# Shaping a minibinder's interface with a NUDIX hydrolase

The target, a NUDIX hydrolase from Alphaproteobacteria: MTEGAVGLQYGALPYRFSDSGALEILLVTTRRTKRWMIPKGWPIKGLKGTKSAAREAYEEAGVQGSIRIKATGVFSYAKRFDDCDFVIPCEVLVFPLLVKRQNKTWPESRQRQTRWFTPEEALSAICEESLRGLIASLVREIRNAACSFEAGAEQDSRVSNRELSIASPTNRRPHTKPLHG

The starting design, a minibinder of 92 residues: SEEDRREFEYLVELFRRLYKRFVRLARRFKRGEADENEKEMLNSAANFQIGILRVLRRKYPGYEEFRRLFIDTGAYDRVIREAERIIDELRQ

The predicted pose of the binder on its target:
């Protein structure tokens, strides 16, 4: 029922650590309304959701990096076609992207502004409540992982990696792509 | 642009799914077999079909696939007329 009435999009949630180690979130302006948003778009034929999201991040913001295989969540927004007085409700699957570089030029660099925000600034800039929830959740997850590393001294050589990685085929090339979409 | 092409392709696929549903539910409705839930689904499909076709006509009238699928076949006018008739009947 809802499948036929709801548009599906994929988006990337780009983040990085500044030179000082501070977590930053990248947002882009939408083309028409100039609102701050994550890079997102319609499914790209032949690509899985993660690859579609990564491609949108490159095309809209010029960023490349390591995209997470599993979506961190979904947010909803209304895709407006104002000239036609028509709206399609859309759901956007969101994939965190750890950015390794931002190119100086990219396909939409003349159409969109990009900016690196603190998490708090990003939450204030985003209008969609469910997207704010996803950003907050990711930020919490990343910060908790950092704390785990500091406490992870318990993972020294006595707590063998062999116990924790019993089924990790490191030499077999992790060829399996997660099914998604 | 590539983004426009992706939007066009997605909207055409969405239209195909909605049209298949519309035809099935419209047939049931004409036979007196649709319940209230199915009538709401039919109304929704009909309205979305009209909206999508109008968006395609407004934004992508020069795309050859749009012309071949909807203009050269007469489907644009026919599908919209059919959907509008069903919507009117559902209001009665």
């Amino acid at each position: 029922m809802t499948e036929g009435a709801v548009g599906l999009q994929y988006g990337a949630l780009p983040y990085r650590f500044s030179d000082s180690g501070a977590l930053e979130i990248l947002l882009v302006t939408t083309r028409r309304t100039k609102r701050w948003m994550i890079p997102k778009g319609w499914p790209i034929k032949g690509l899985k959701g993660t690859k579609s999201a990564a491609r949108e991040a490159y095309e809209e913001a010029g960023v490349q990096g390591s995209i997470r295989i599993k979506a961190t969540g979904v947010f909803s927004y209304a895709k407006r076609f104002d000239d036609c007085d028509f709206v399609i409700p859309c759901e956007v699957l969101v994939f965190p992207l750890l950015v390794k570089r931002q190119n100086k030029t990219w396909p939409e660099s003349r159409q969109r502004q990009t900016r690196w925000f603190t998490p708090e600034e990003a939450l204030s800039a985003i209008c969609e409540e469910s997207l704010r929830g996803l950003i907050a959740s990711l930020v919490r997850e990343i910060r908790n992982a950092a704390c785990s590393f500091e406490a992870g001294a318990e993972q020294d050589s006595r707590v063998s990696n062999r116990e924790l990685s019993i089924a990790s085929p490191t030499n077999r090339r992790p060829h399996t792509k997660p099914l998604h979409g | 642009s590539e983004e426009d092409r992706r939007e066009f392709e997605y909207l055409v696929e969405l239209f195909r799914r909605l049209y298949k549903r519309f035809v099935r539910l419209a047939r049931r409705f004409k036979r007196g077999e649709a319940d209230e839930n199915e009538k709401e689904m039919l109304n929704s499909a009909a309205n979305f079909q009209i909206g999508i076709l109008r968006v395609l006509r407004r934004k992508y009238p020069g795309y050859e696939e749009f012309r071949r699928l909807f203009i050269d076949t007469g489907a644009y006018d026919r599908v919209i007329r059919e959907a509008e008739r069903i919507i009117d009947e559902l209001r009665q």

Binder helix 1 lies across the target's W42, P43 and I44 and reaches its charged R31, E56, E59 and K79. Helix 2 faces a target hairpin, with F81, F86, I88 and P89 in its strands and D83 and C84 in its loop.

Every structure and effect on binding here is a computational estimate, not a measurement. Each design is made from, and compared with, the best so far, called the working design. Mutations are always in the binder.

## The helix 1 flank and the face of helix 2

How does E9R affect the bound state?

Prediction: The bound state is essentially unaltered. Glutamate and arginine at this helix 1 position both only graze target K45, so the charge reversal probably has little to act on. The starting sequence remains the working design.

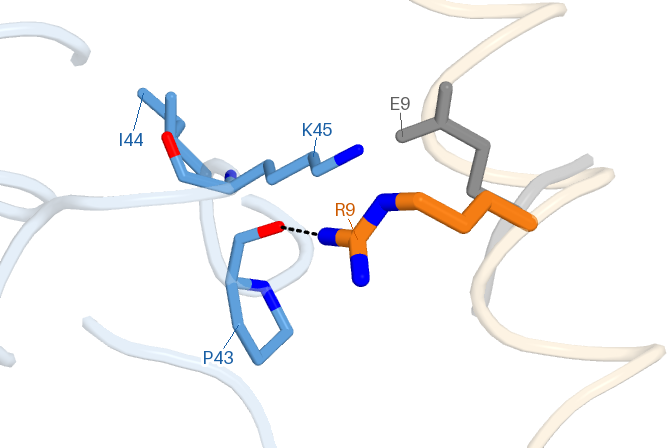
E9R, with the old side chain in gray, the new one in orange and target P43, I44 and K45 in blue. Dashes in these pictures mark polar contacts in a single prediction; the text goes by what most predictions agree on, which may be fewer bonds.

Would the F48N variant bind more weakly than the working design, or more strongly?

Prediction: More weakly, most likely. On helix 2, F48 rests against target F86, I88 and P89. The small, polar asparagine meets only target A5, presumably leaving that hydrophobic patch poorly covered. Binder R58 also loses its salt bridge to target D83. F48 stays.

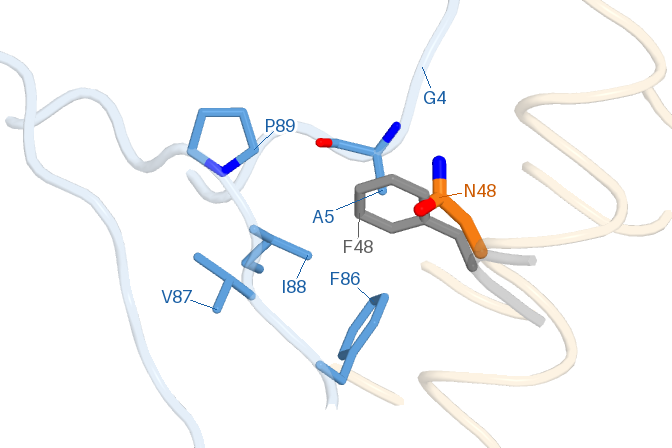
F48N amid target A5, F86, I88 and P89.

If I introduce K59R, does binding go down?

Prediction: No, it goes up. The helix 2 lysine hardly reaches target F81, whereas arginine lies against it and forms a salt bridge with target D83. Its flat, charged guanidinium group plausibly suits a ring and a carboxylate together. That apparently outweighs the nearby positive charge of target R32, along with binder R58 losing its D83 bridge and binder Y10 its packing with target L8. K59R joins the working design.

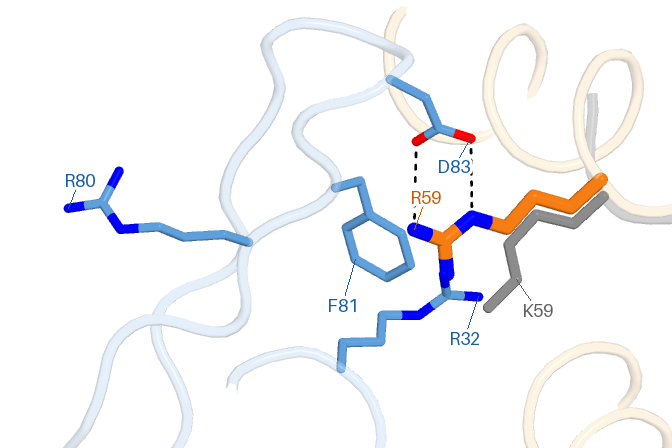
K59R with target R32, F81 and D83.

With I52S and R58K, does the binder hold the target more firmly?

Prediction: No, less firmly. Both helix 2 positions keep their partners: target F86 for residue 52, and target D83 and C84 for residue 58. Binder F48 slips off target P89, while binder R17 gains contact with target G4. Serine offers an aromatic ring less nonpolar surface than isoleucine, a possible cause, but the mutations' effects cannot be separated. Neither is kept.

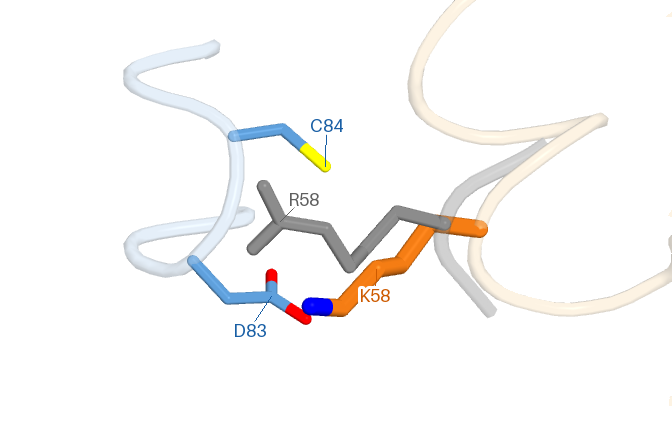
R58K beside target D83 and C84.

## Around the hairpin loop

What do N47H and R54V together do to the bound state?

Prediction: They stabilise it. On helix 2, residue 47 only brushes target F86, before and after. At 54, valine settles against target C84, which arginine scarcely met. A compact nonpolar side chain should suit cysteine, although this pair alone cannot show which mutation helps. Both are carried forward.

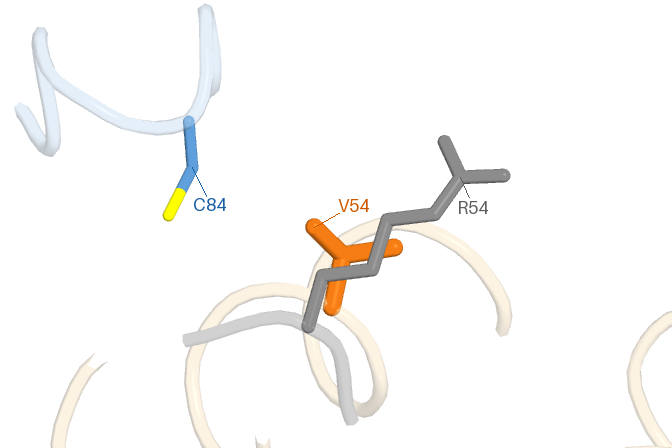
R54V beside target C84.

Would a variant with E40R and V54R bind more weakly or more strongly?

Prediction: More weakly, in all likelihood. Residue 40, on helix 2, finds no lasting target partner with either charge, and restoring arginine at 54 gives up the packing against target C84. The contacts make V54R the likelier cause. Both mutations are dropped.

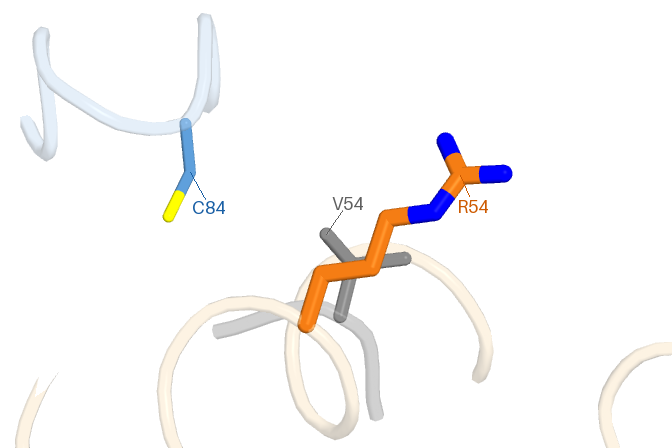
V54R, from the paired mutations, with target C84.

If I make V54R alone, does binding fall?

Prediction: Yes, it drops. Close contact with target C84 again dwindles to a light touch. Because binder H47 is still present, this design isolates the benefit of valine, probably its snug nonpolar fit against the loop. V54 stays.

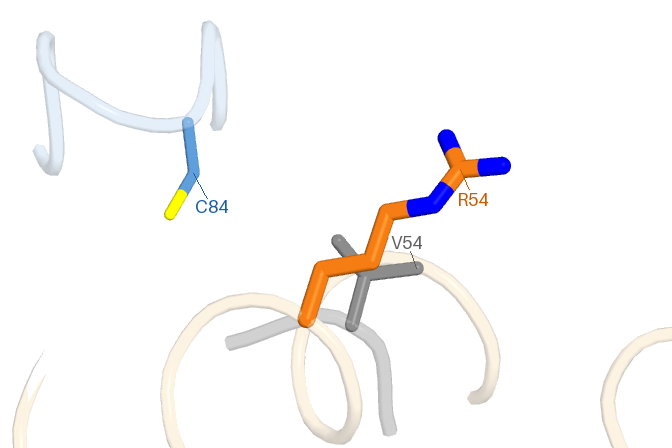
The single mutation V54R with target C84.

Does V55Y give the binder a firmer hold?

Prediction: No, a much looser one. V55 on helix 2 nestles among target F81, C84 and F86. Tyrosine keeps F81 and C84 but loses F86, and the disturbance spreads: binder V54 leaves target C84, binder R59 leaves target F81, and binder E7 loses its salt bridge to target K79. The ring seems too bulky for this space, and V55 is retained.

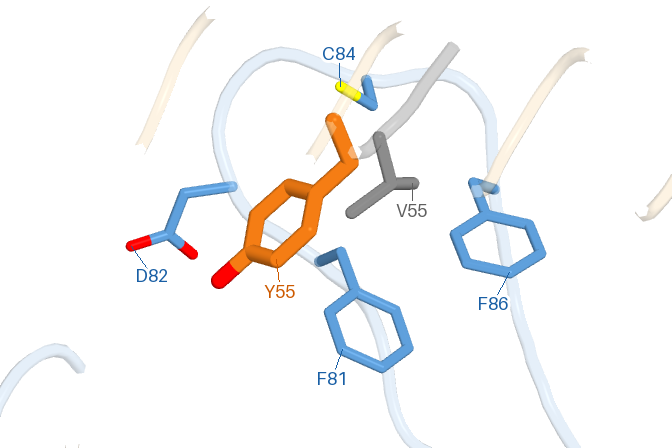
V55Y among target F81, D82, C84 and F86.

## Along the two helices and the loop beyond

How does the bound state respond to E40R by itself?

Prediction: It is about as stable as before. The glutamate has no persistent target contact, and arginine merely skims target E3. This supports the inference that V54R caused the loss when the two were paired. E40R is not adopted.

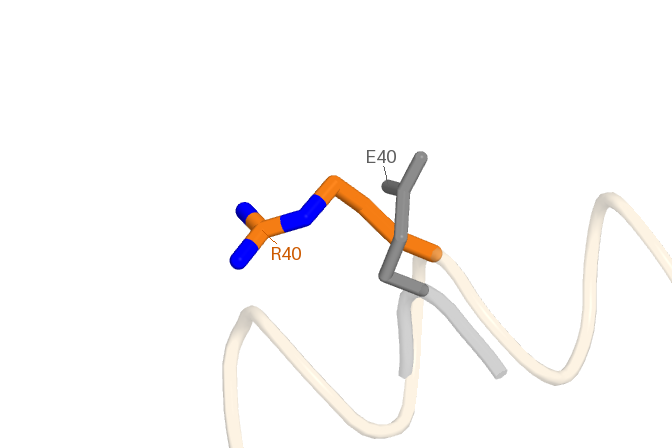
E40R, with no target residue near enough to draw.

Is the E7I variant a weaker binder than the working design, or a stronger one?

Prediction: Weaker, most likely. On helix 1, E7 lies against target W42 and F81 and pairs its charge with target K79. Isoleucine keeps none of these contacts, and the binder docks differently. Glutamate may fit because it offers carbon atoms to the rings and a charged tip to the lysine. E7 stays.

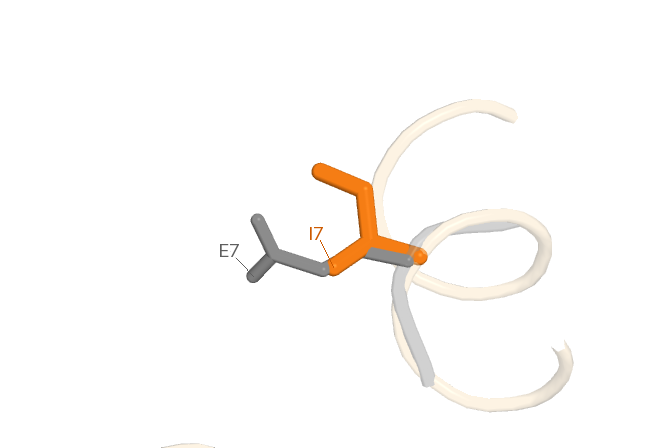
E7I, with the old binder laid onto the new pose and no target residue close enough to show.

If I combine G51L and R59L, does binding go down?

Prediction: Yes, sharply. On helix 2, L51 presses against target F86, which glycine hardly met. Binder F48 and I52 lose that ring, and binder V54 shifts to it from target C84. L59 keeps contact with target F81 but cannot form the salt bridge to target D83. Crowding and the lost charge pair may both contribute. Neither mutation is kept.

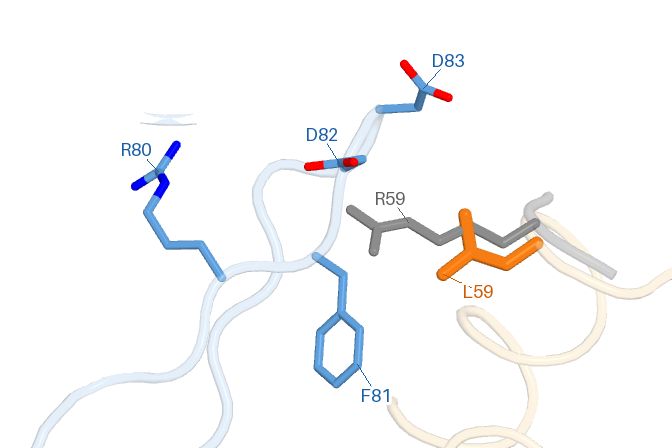
R59L with target R80, F81, D82 and D83.

With D72N in place, is the target held more firmly?

Prediction: No, about as firmly as before. Neither aspartate nor asparagine in this binder loop makes sustained contact with the target, so removing the charge presumably matters little to the interface. The working design is unchanged.

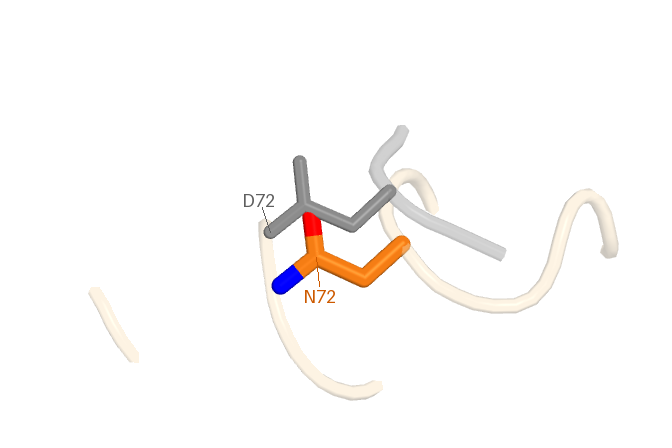
D72N, with no target residue within drawing range.

## The target-facing side of helix 1

What is the impact of L18F on the bound state?

Prediction: It is strongly destabilised. L18 sits against target A5, near the target's N terminus. With phenylalanine the binder takes another orientation, in which residue 18 meets target F81, F86 and I88. The larger ring may fit poorly at the original spot, or compete for the patch that helix 2 otherwise covers. L18 stays.

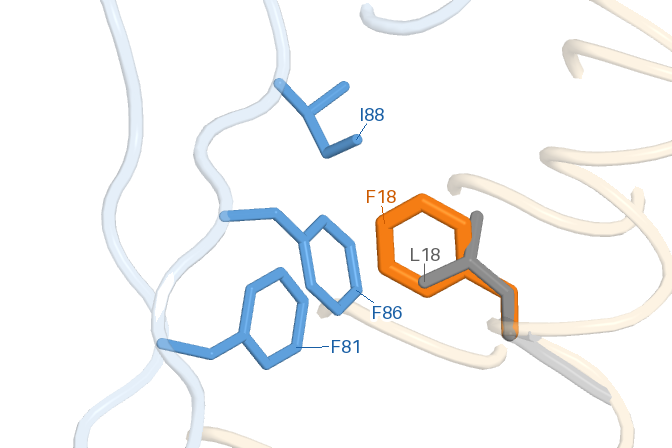
L18F with target F81, F86 and I88, the old binder overlaid on the new pose.

Would L11I with S44Q make binding weaker or stronger?

Prediction: Far weaker, most likely. I11 keeps leucine's contact with target F81 and adds target I88, while residue 44 on helix 2 has no regular partner either way. Binder R17 gains a hydrogen bond to the backbone of target V6. However, binder E7 parts from target F81, binder V54 parts from target C84, and binder R59 loses its bridge to target D83. Isoleucine's branching near the backbone might shift the helices, but S44Q could share the blame. Both are discarded.

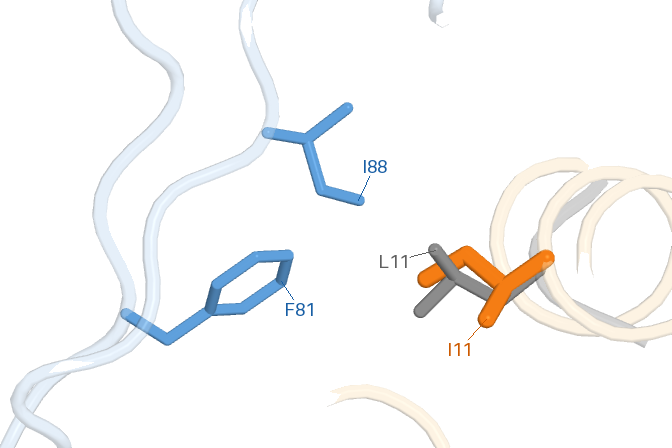
L11I next to target F81 and I88.

If I put in E3S, does binding decline?

Prediction: No, it holds steady. Binder E3 forms salt bridges with target R31 and R112, but also lies near the target's acidic E56, E60 and E108. Serine makes only glancing contact with R31. Attraction and repulsion may roughly cancel, so that losing both costs little. The working design keeps E3.

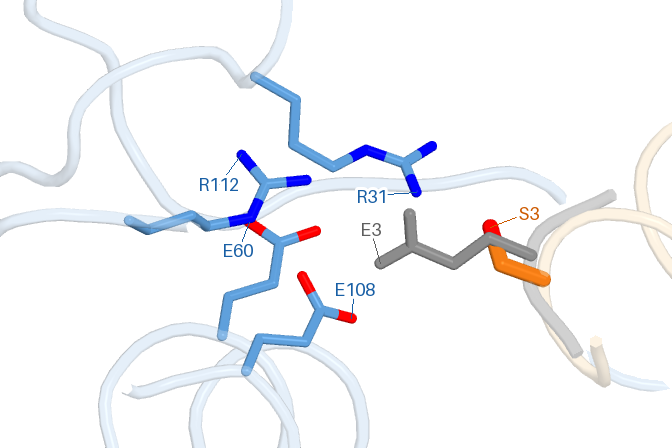
E3S with target R31, E60, E108 and R112.

## Binder position 41 and the charged contacts

Do M41E and R59K together tighten the binder's hold?

Prediction: No, they loosen it greatly. On helix 2, E41 touches target T2, where methionine had no settled partner. K59 loses the salt bridge to target D83 and most of its contact with target F81. The earlier K59R design suggests that this reversal explains part of the loss, though the share due to M41E is unknown. Neither is carried forward.

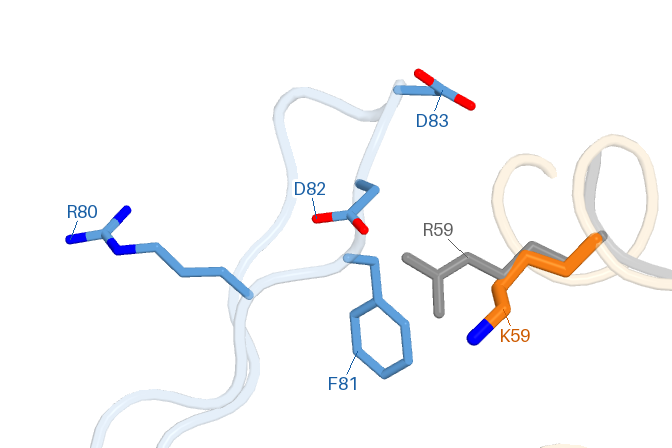
R59K near target R80, F81, D82 and D83.

How do M41R and R59I affect the bound state?

Prediction: They destabilise it. Residue 41 engages the target in neither form. Isoleucine at 59 still leans on target F81, but the bridge to target D83 disappears and binder V54 comes away from target C84. As with leucine, nonpolar contact alone seems a poor substitute for arginine, although a second mutation again clouds the comparison. The working design stands.

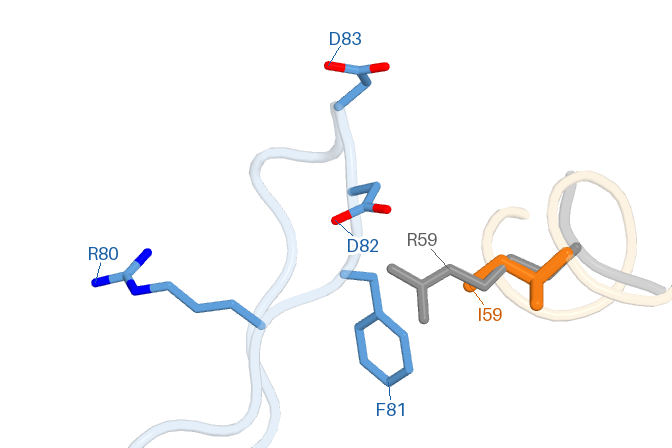
R59I alongside target R80, F81, D82 and D83.

Would a variant carrying R6K and M41Y bind more weakly or more strongly?

Prediction: More weakly, most likely. On helix 1, R6 rests on target I44 and forms salt bridges with target E56 and E59. Lysine holds none of these despite having the same charge. The binder sits differently, with Y41 newly against target F81 and D82 and hydrogen bonded to the latter. Either mutation could drive the move, and neither is kept.

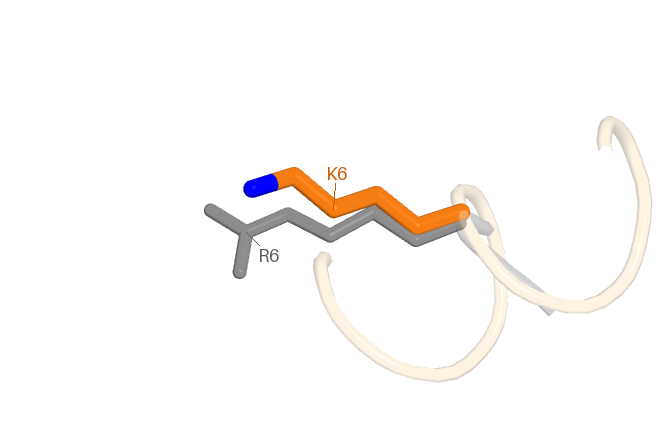
R6K, with the old binder superimposed on the new pose and no target residue near enough to appear.

## The whole interface

The best design overall carries N47H, R54V and K59R and is predicted to bind far better than the start: SEEDRREFEYLVELFRRLYKRFVRLARRFKRGEADENEKEMLNSAAHFQIGILVVLRRRYPGYEEFRRLFIDTGAYDRVIREAERIIDELRQ

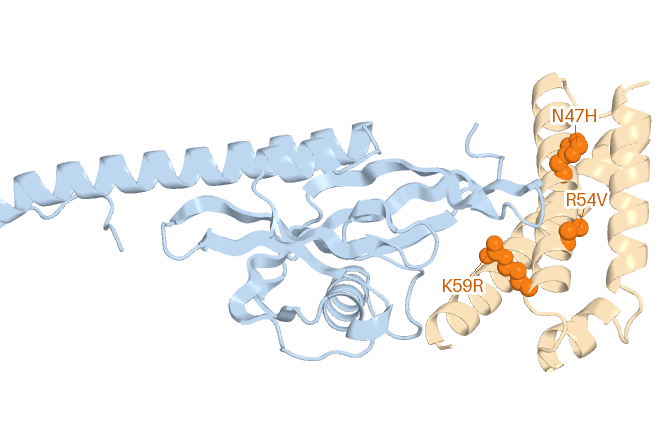
The final complex, with the target in pale blue, the binder in pale orange and side chains that differ from the start as orange spheres.

What does this target want from a binder?

The predictions favor a closely fitted hydrophobic face on helix 2, in an interface that is modelled with confidence. That means an aromatic F48 over target F86, I88 and P89, compact valines at 54 and 55 by target C84, and probably a nonpolar I52 against target F86. At 59 they favor arginine, which engages both target F81 and D83. H47 has no separately demonstrated benefit.

On helix 1, they favor glutamate at 7, between target W42, F81 and K79, and leucine at 18 by target A5. Binder R6 and L11 look worth keeping, although each changes only alongside another mutation. Binder Y10, never varied, lies on target W42 and P43 and hydrogen bonds to the backbone of target L8. The substitutions tried at binder positions 3, 9, 40 and 72 make little predicted difference.

The predictions argue against large rings at 18 and 55, a small polar residue at 48, arginine at 54 and isoleucine at 7, and less certainly against added bulk at 51. A new local contact is no assurance of better predicted binding when it comes with displaced neighbours or a shifted binder.